# A nanobody against a Chloroflexota peptidase A2 domain

The surface covered by this nanobody comprised a short helix, several strands and the loops beside them, with hydrophobic patches among charged side chains. It belonged to a peptidase A2 domain-containing protein from Chloroflexota.

The target sequence was: MSTYDTTYDPPAPVLDVTVTSVVNRRRSLRALLDTGSDITAIPHSLMERLQLYPIGRLQLEDVEATTRMVLTYAVQLTIGDLSIPRLEVILTGLDFAVIGRDVLNRLYLLLNGPELDFHLETTPFLSPKDPNVD

The starting nanobody was: EVQLVESGGGLVQPGGSLRLSCAASGFTESVYYESWVRQAPGKGLEWVSYISESGGYINYADSVKGRFTISRDNSKNTLYLQMNSLRAEDTASYYCARELIGIIPYVVWGQGTLVTVSS

Predicted structure:
Amino acid sequence: MSTYDTTYDPPAPVLDVTVTSVVNRRRSLRALLDTGSDITAIPHSLMERLQLYPIGRLQLEDVEATTRMVLTYAVQLTIGDLSIPRLEVILTGLDFAVIGRDVLNRLYLLLNGPELDFHLETTPFLSPKDPNVD
Amino acid sequence: EVQLVESGGGLVQPGGSLRLSCAASGFTESVYYESWVRQAPGKGLEWVSYISESGGYINYADSVKGRFTISRDNSKNTLYLQMNSLRAEDTASYYCARELIGIIPYVVWGQGTLVTVSS
């Protein structure tokens, strides 16, 4: 169980993750869980600290339907119990990471908004009284 | 309107040198990185080198380390690539690129300049 970060307004599901580059440099940082993002983004400020270099490119479409070319980077991402040894990410000008559906679709996420807590697991949440979940 | 214009390409013999320039104009946004990217005929893009906005971080592809040097003259708003000890495999179109600051940084490219390394 993790608590929402109340420094966000409104409060948000944020946790620490570890990003490791292909040259085995690593940093831990805050990451926002964002089901609205297609692809995971990490802070551009990590580029020097982790010695990142581009491995690819893709076109992103913003809300105004303008497409833009962005560069992609390979990292290892550790989030909770999940470790992804080669994740292709983009960079963001924000000072925290944004965990998109490329990662979240590998996890079970329960958002308990009324209590401002959440659970992130690698295995399904159990329902011991549901005979059909066997 | 924003523009990046590369120049300095041409035909050169193996072992020779060239200096590429990239003149930037029309940019009002701050820049994260400037870089050189190349594309050999029939191949994909290869990142060559980049330099941070401050100039404090510089990196090179392994294939060009020790032979190529990236630099920038802020007074002329111009990025350079000094290419020494050129080899046939350096033959490519060379593009400069700027990565602009933003929540989602994006890249603006130039038109490219052709470098041919041949006897």

All structures and binding outcomes here came from computer modelling, with nothing measured in the laboratory. Numbering runs sequentially along each chain, without an antibody scheme.

At the start, the binder's CDR1 and CDR2 faced the target's helix at H44, M47 and E48, while CDR3 lay along target residues R68 to L71 and I90 to L94. Each candidate carried substitutions in the binder and was compared with the incumbent, the best design up to that point.

## CDR3 and the target's strands

We began with P105W/V107W, and predicted affinity was lower. Binder P105 had rested against target H44, L91 and T92, while V107 had touched L71 and made a backbone hydrogen bond with M69. With both tryptophans, no reliable pose emerged. The rings may have been too bulky, though neither could be blamed individually.

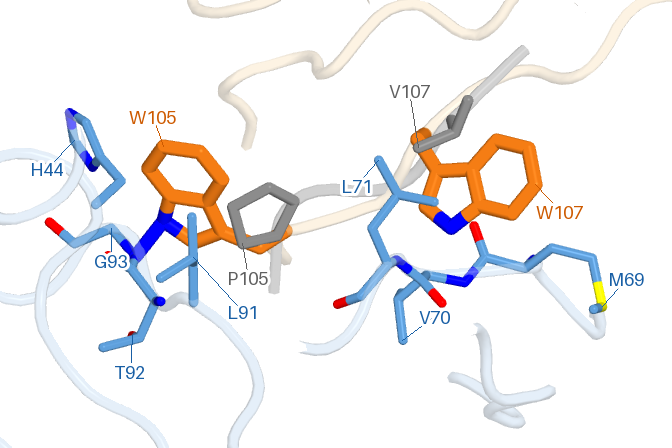
P105W/V107W near target H44, M69 to L71 and L91 to G93, with old side chains in gray, new ones in orange and target residues in blue. Dashes in these pictures mark polar contacts in a single prediction; the text goes by what most predictions agree on, which may be fewer bonds.

I103L/I104Q left predicted affinity essentially unchanged. Binder position 103 lost its hold on target T92, G93 and L94, and G102 lost its bond to G93. Meanwhile Q104 gave up the isoleucine's contact with target I90 and hydrogen-bonded to R68, as did the backbone of binder P105. Gains and losses may have cancelled.

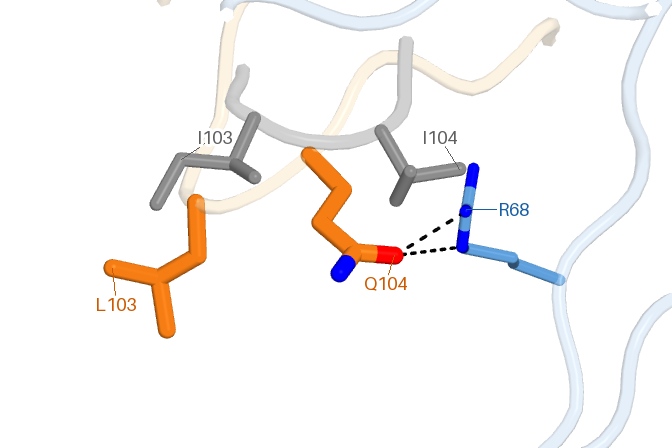
I103L/I104Q beside target R68, with the old binder laid onto the new pose.

## CDR2 and CDR3 across the site

Y50I/V107G was computed to be neutral. Binder Y50 had leaned on target M47 and Y53 and hydrogen-bonded to the L52 backbone, whereas isoleucine only grazed that patch. G107 kept the bond to target M69, which required no side chain. Binder W109 now reached target R57 and L71, perhaps compensating for the lost valine.

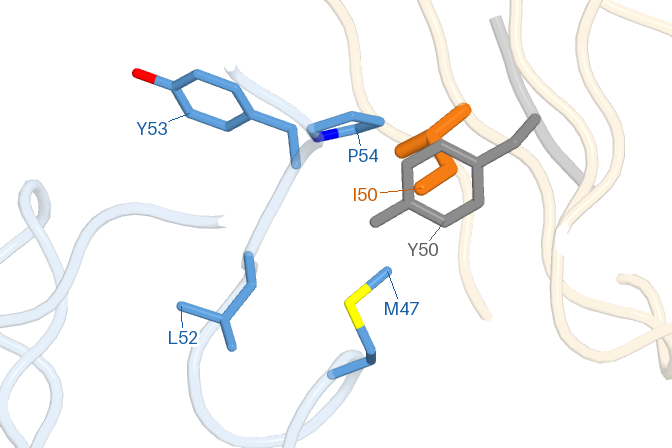
Y50I with target M47, L52, Y53 and P54.

Y57S was computed to be unfavorable. The binder's tyrosine had lain against target E48, and with serine the complex could not be placed confidently. A broad ring probably covered this edge of the helix in a way that a small side chain could not.

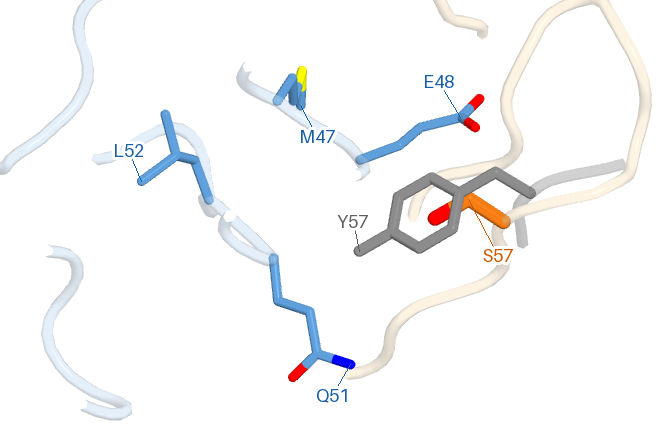
Y57S with target M47, E48, Q51 and L52.

With I103T/Y106D, predicted affinity held level. Threonine, branched like isoleucine, retained the backbone bond to target T92 and the contact with L94, though the bond to G93 disappeared. D106 still touched target R68 but lacked the tyrosine's hydrogen bond, and no salt bridge formed despite their opposite charges.

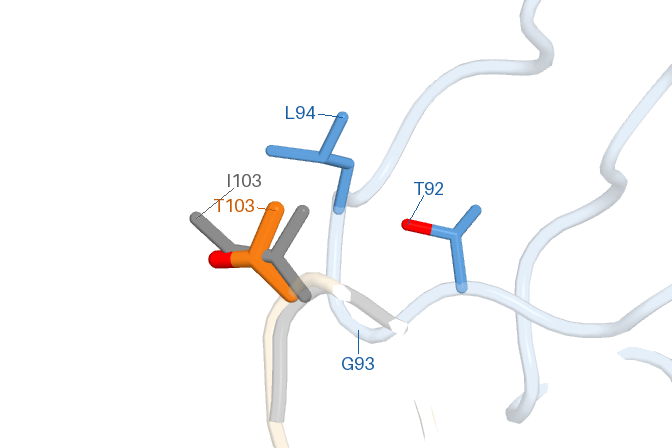
I103T with target T92, G93 and L94.

For E53S, predicted affinity was much higher, and this candidate became the incumbent. Neither side chain contacted the target steadily, so the effect appeared indirect. Binder Y33 gained hydrogen bonds to target H44 and its backbone, and binder Y50 traded its bond to L52 for one to Y73, while some packing on H44 and T92 was lost. Removing a negative charge from the loop facing target E48 may have helped, but the contacts did not establish that.

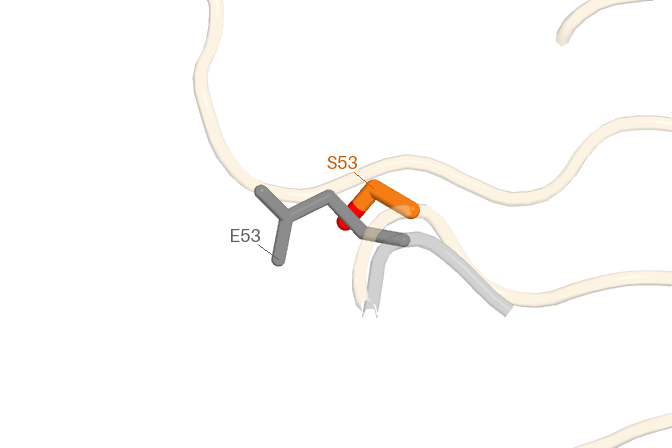
E53S, with no target residue close enough to be drawn.

## Hydrophobic and backbone contacts

On this new background, I103L/V107I gave lower predicted affinity. L103 preserved the contacts with target T92 and L94. Binder V107 had by now been touching target M69, V70 and L71, and isoleucine missed V70. One extra carbon may have spoiled a close fit, although the leucine could also have contributed.

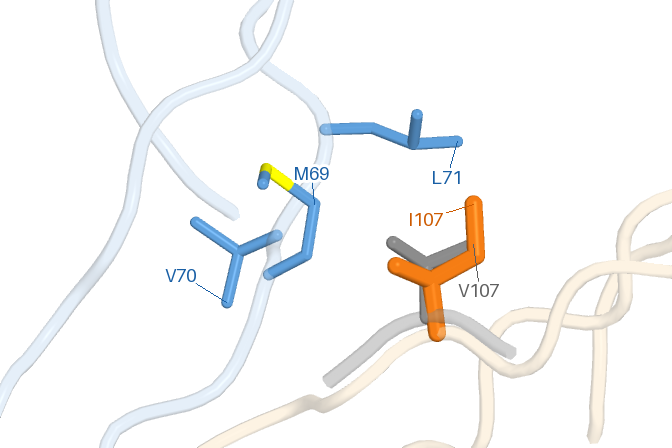
V107I with target M69, V70 and L71.

Y33I/I103S was computed to be strongly unfavorable. Binder Y33 had supplied hydrogen bonds to target H44 and a ring against H44 and M47, while I103 had covered L94. Isoleucine could offer no hydroxyl and serine little hydrophobic surface. The model found no dependable pose, leaving each substitution's share unknown.

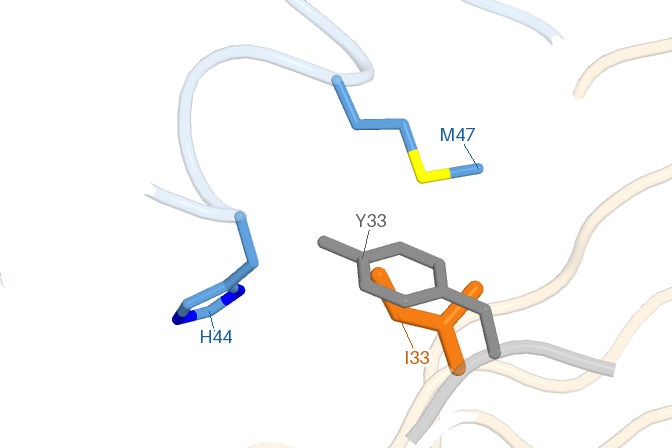
Y33I with target H44 and M47.

G102K made no appreciable difference to predicted affinity. Lysine kept the glycine's backbone hydrogen bond with target G93 and added no contacts, suggesting that the main chain did the work here.

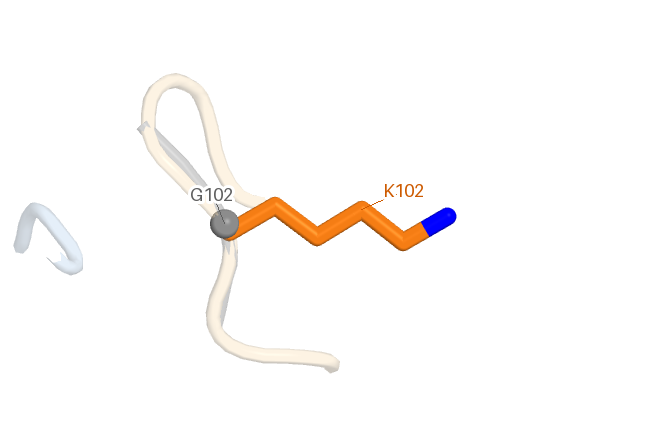
G102K, shown without target residues because none lay close enough in this view.

One position earlier, I101G sent predicted affinity far lower. In the incumbent, the isoleucine had spanned target H44 and L91, and glycine held neither. Binder Y33 and Y50 also lost the hydrogen bonds gained with E53S, while several starting contacts returned. I101 seemed to brace the newer arrangement by filling the space between helix and strand.

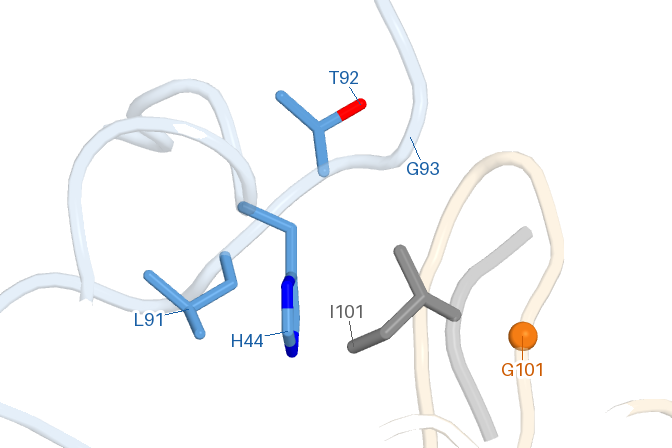
I101G with target H44, L91, T92 and G93.

## CDR1 and the rim of the interface

E34D/Y106R was computed to be favorable and took over as incumbent. Binder position 34 had no stable target contact before or after. R106 lay against target R68 as the tyrosine had, despite their like charges, and binder Y33 gained a contact with target L91. These small changes neither explained the gain well nor showed which substitution produced it.

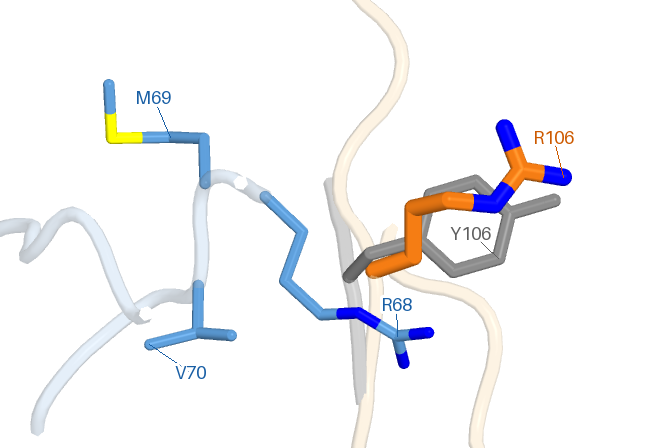
Y106R with target R68, M69 and V70.

Predicted affinity was higher again with V31L/S35I, which was carried forward. Leucine, like valine, sat against target H44, and binder position 35 still only brushed L71. Binder Y50 picked up contacts with target L52 and Y53 and regained its bond to the L52 backbone, while Y33 lost some of its hold on H44 and its contact with L91. The larger hydrophobic side chains may together have reseated the neighboring loops.

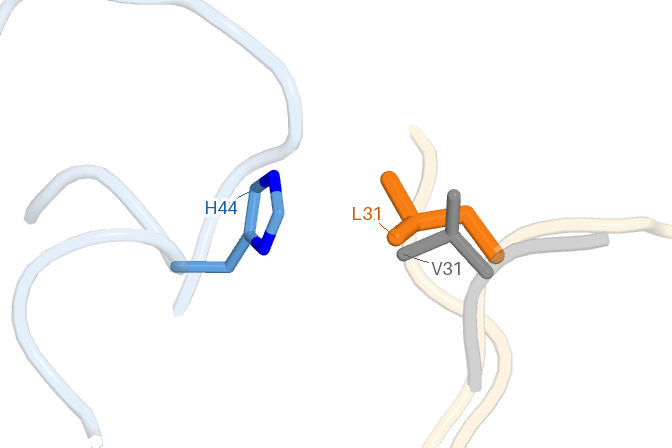
V31L beside target H44.

## CDR2 and CDR3 revisited

S54D had no clear effect on predicted affinity. Neither residue engaged the target consistently, although binder Y33 recovered a hydrogen bond to target H44. Negative charge was therefore tolerated right beside binder position 53, arguing against a general penalty on acids in CDR2.

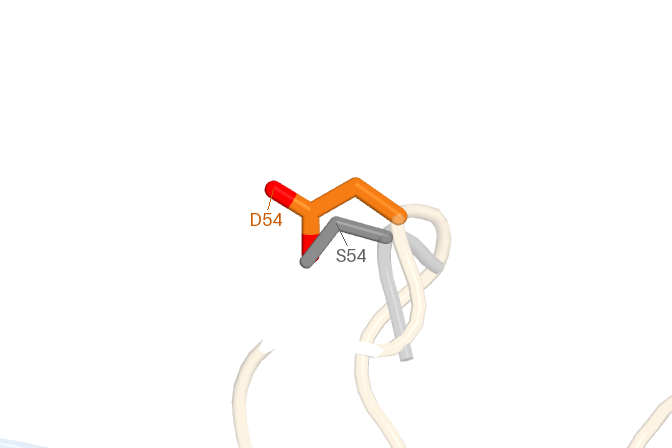
S54D, with no target residue near enough to appear.

I103L/V107D brought a much lower predicted affinity. L103 again kept its contacts. D107 formed a salt bridge with target R57 but lost V70, and binder L45 and Y50 lost their contacts with target R57 and P54, respectively. Placing a carboxylate against the hydrophobic M69 and L71 probably cost more than the salt bridge returned, though the leucine's part was not isolated.

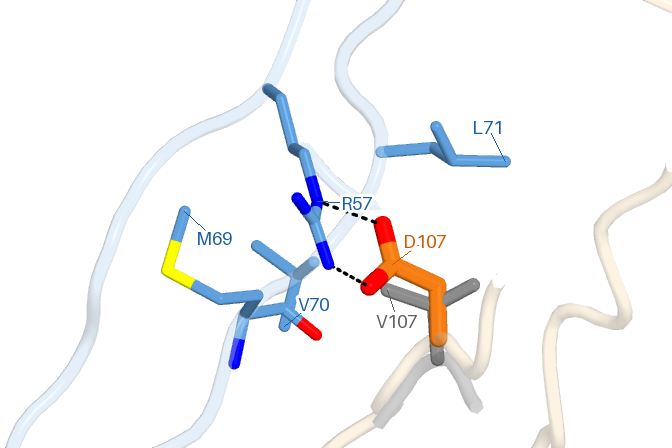
V107D with target R57, M69, V70 and L71.

G56S/G102K was computed to be unfavorable. Binder position 56 made no lasting target contact either way, and K102 retained its bond with target G93. Because G102K alone had been neutral on an earlier incumbent, suspicion fell on G56S. Glycine may have permitted a turn that serine strained, but the contacts offered no explanation.

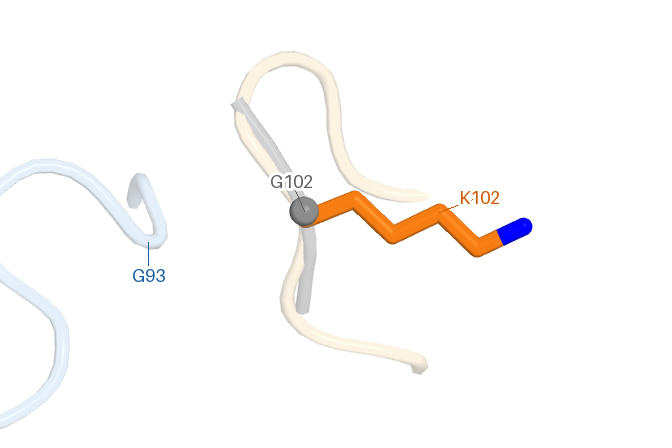
G102K beside target G93.

## The whole interface

The best design combined V31L/E34D/S35I/E53S/Y106R. Its predicted affinity was much higher than that of the starting nanobody, and its modelled interface was moderately confident.

Its sequence was: EVQLVESGGGLVQPGGSLRLSCAASGFTESLYYDIWVRQAPGKGLEWVSYISSSGGYINYADSVKGRFTISRDNSKNTLYLQMNSLRAEDTASYYCARELIGIIPRVVWGQGTLVTVSS

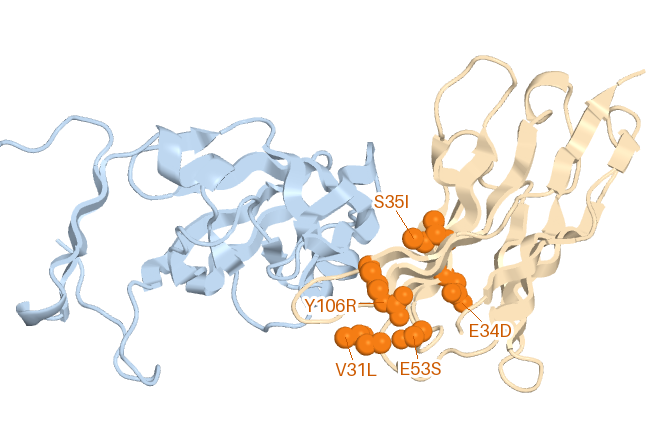
The final complex, with the target in pale blue, the binder in pale orange and side chains differing from the start as orange spheres.

The predictions favored hydrophobic cover around target H44 and L91, most clearly from binder I101, with L31 and P105 nearby. They favored an aromatic at binder position 57 against target E48 and, less conclusively, a tyrosine at 33 hydrogen-bonding to H44. Binder W47 and Y50 covered target Y53 and P54.

CDR3 was anchored by backbone bonds to target R68, M69, T92 and G93, and by binder E99 bonding to L71 and Y73. Binder positions 102 and 106 accepted varied side chains. Position 107 appeared to suit a small, uncharged residue such as valine, since every candidate with something larger or charged there fared worse, always alongside a second substitution.

Away from direct contact, the predictions favored serine over glutamate at binder position 53, the D34 and I35 carried with their partner substitutions, and tentatively glycine at 56. They disfavored stripping the side chain from 101, shrinking 57 to serine, crowding 105 and 107 with tryptophans, and gaining a salt bridge at the expense of hydrophobic packing.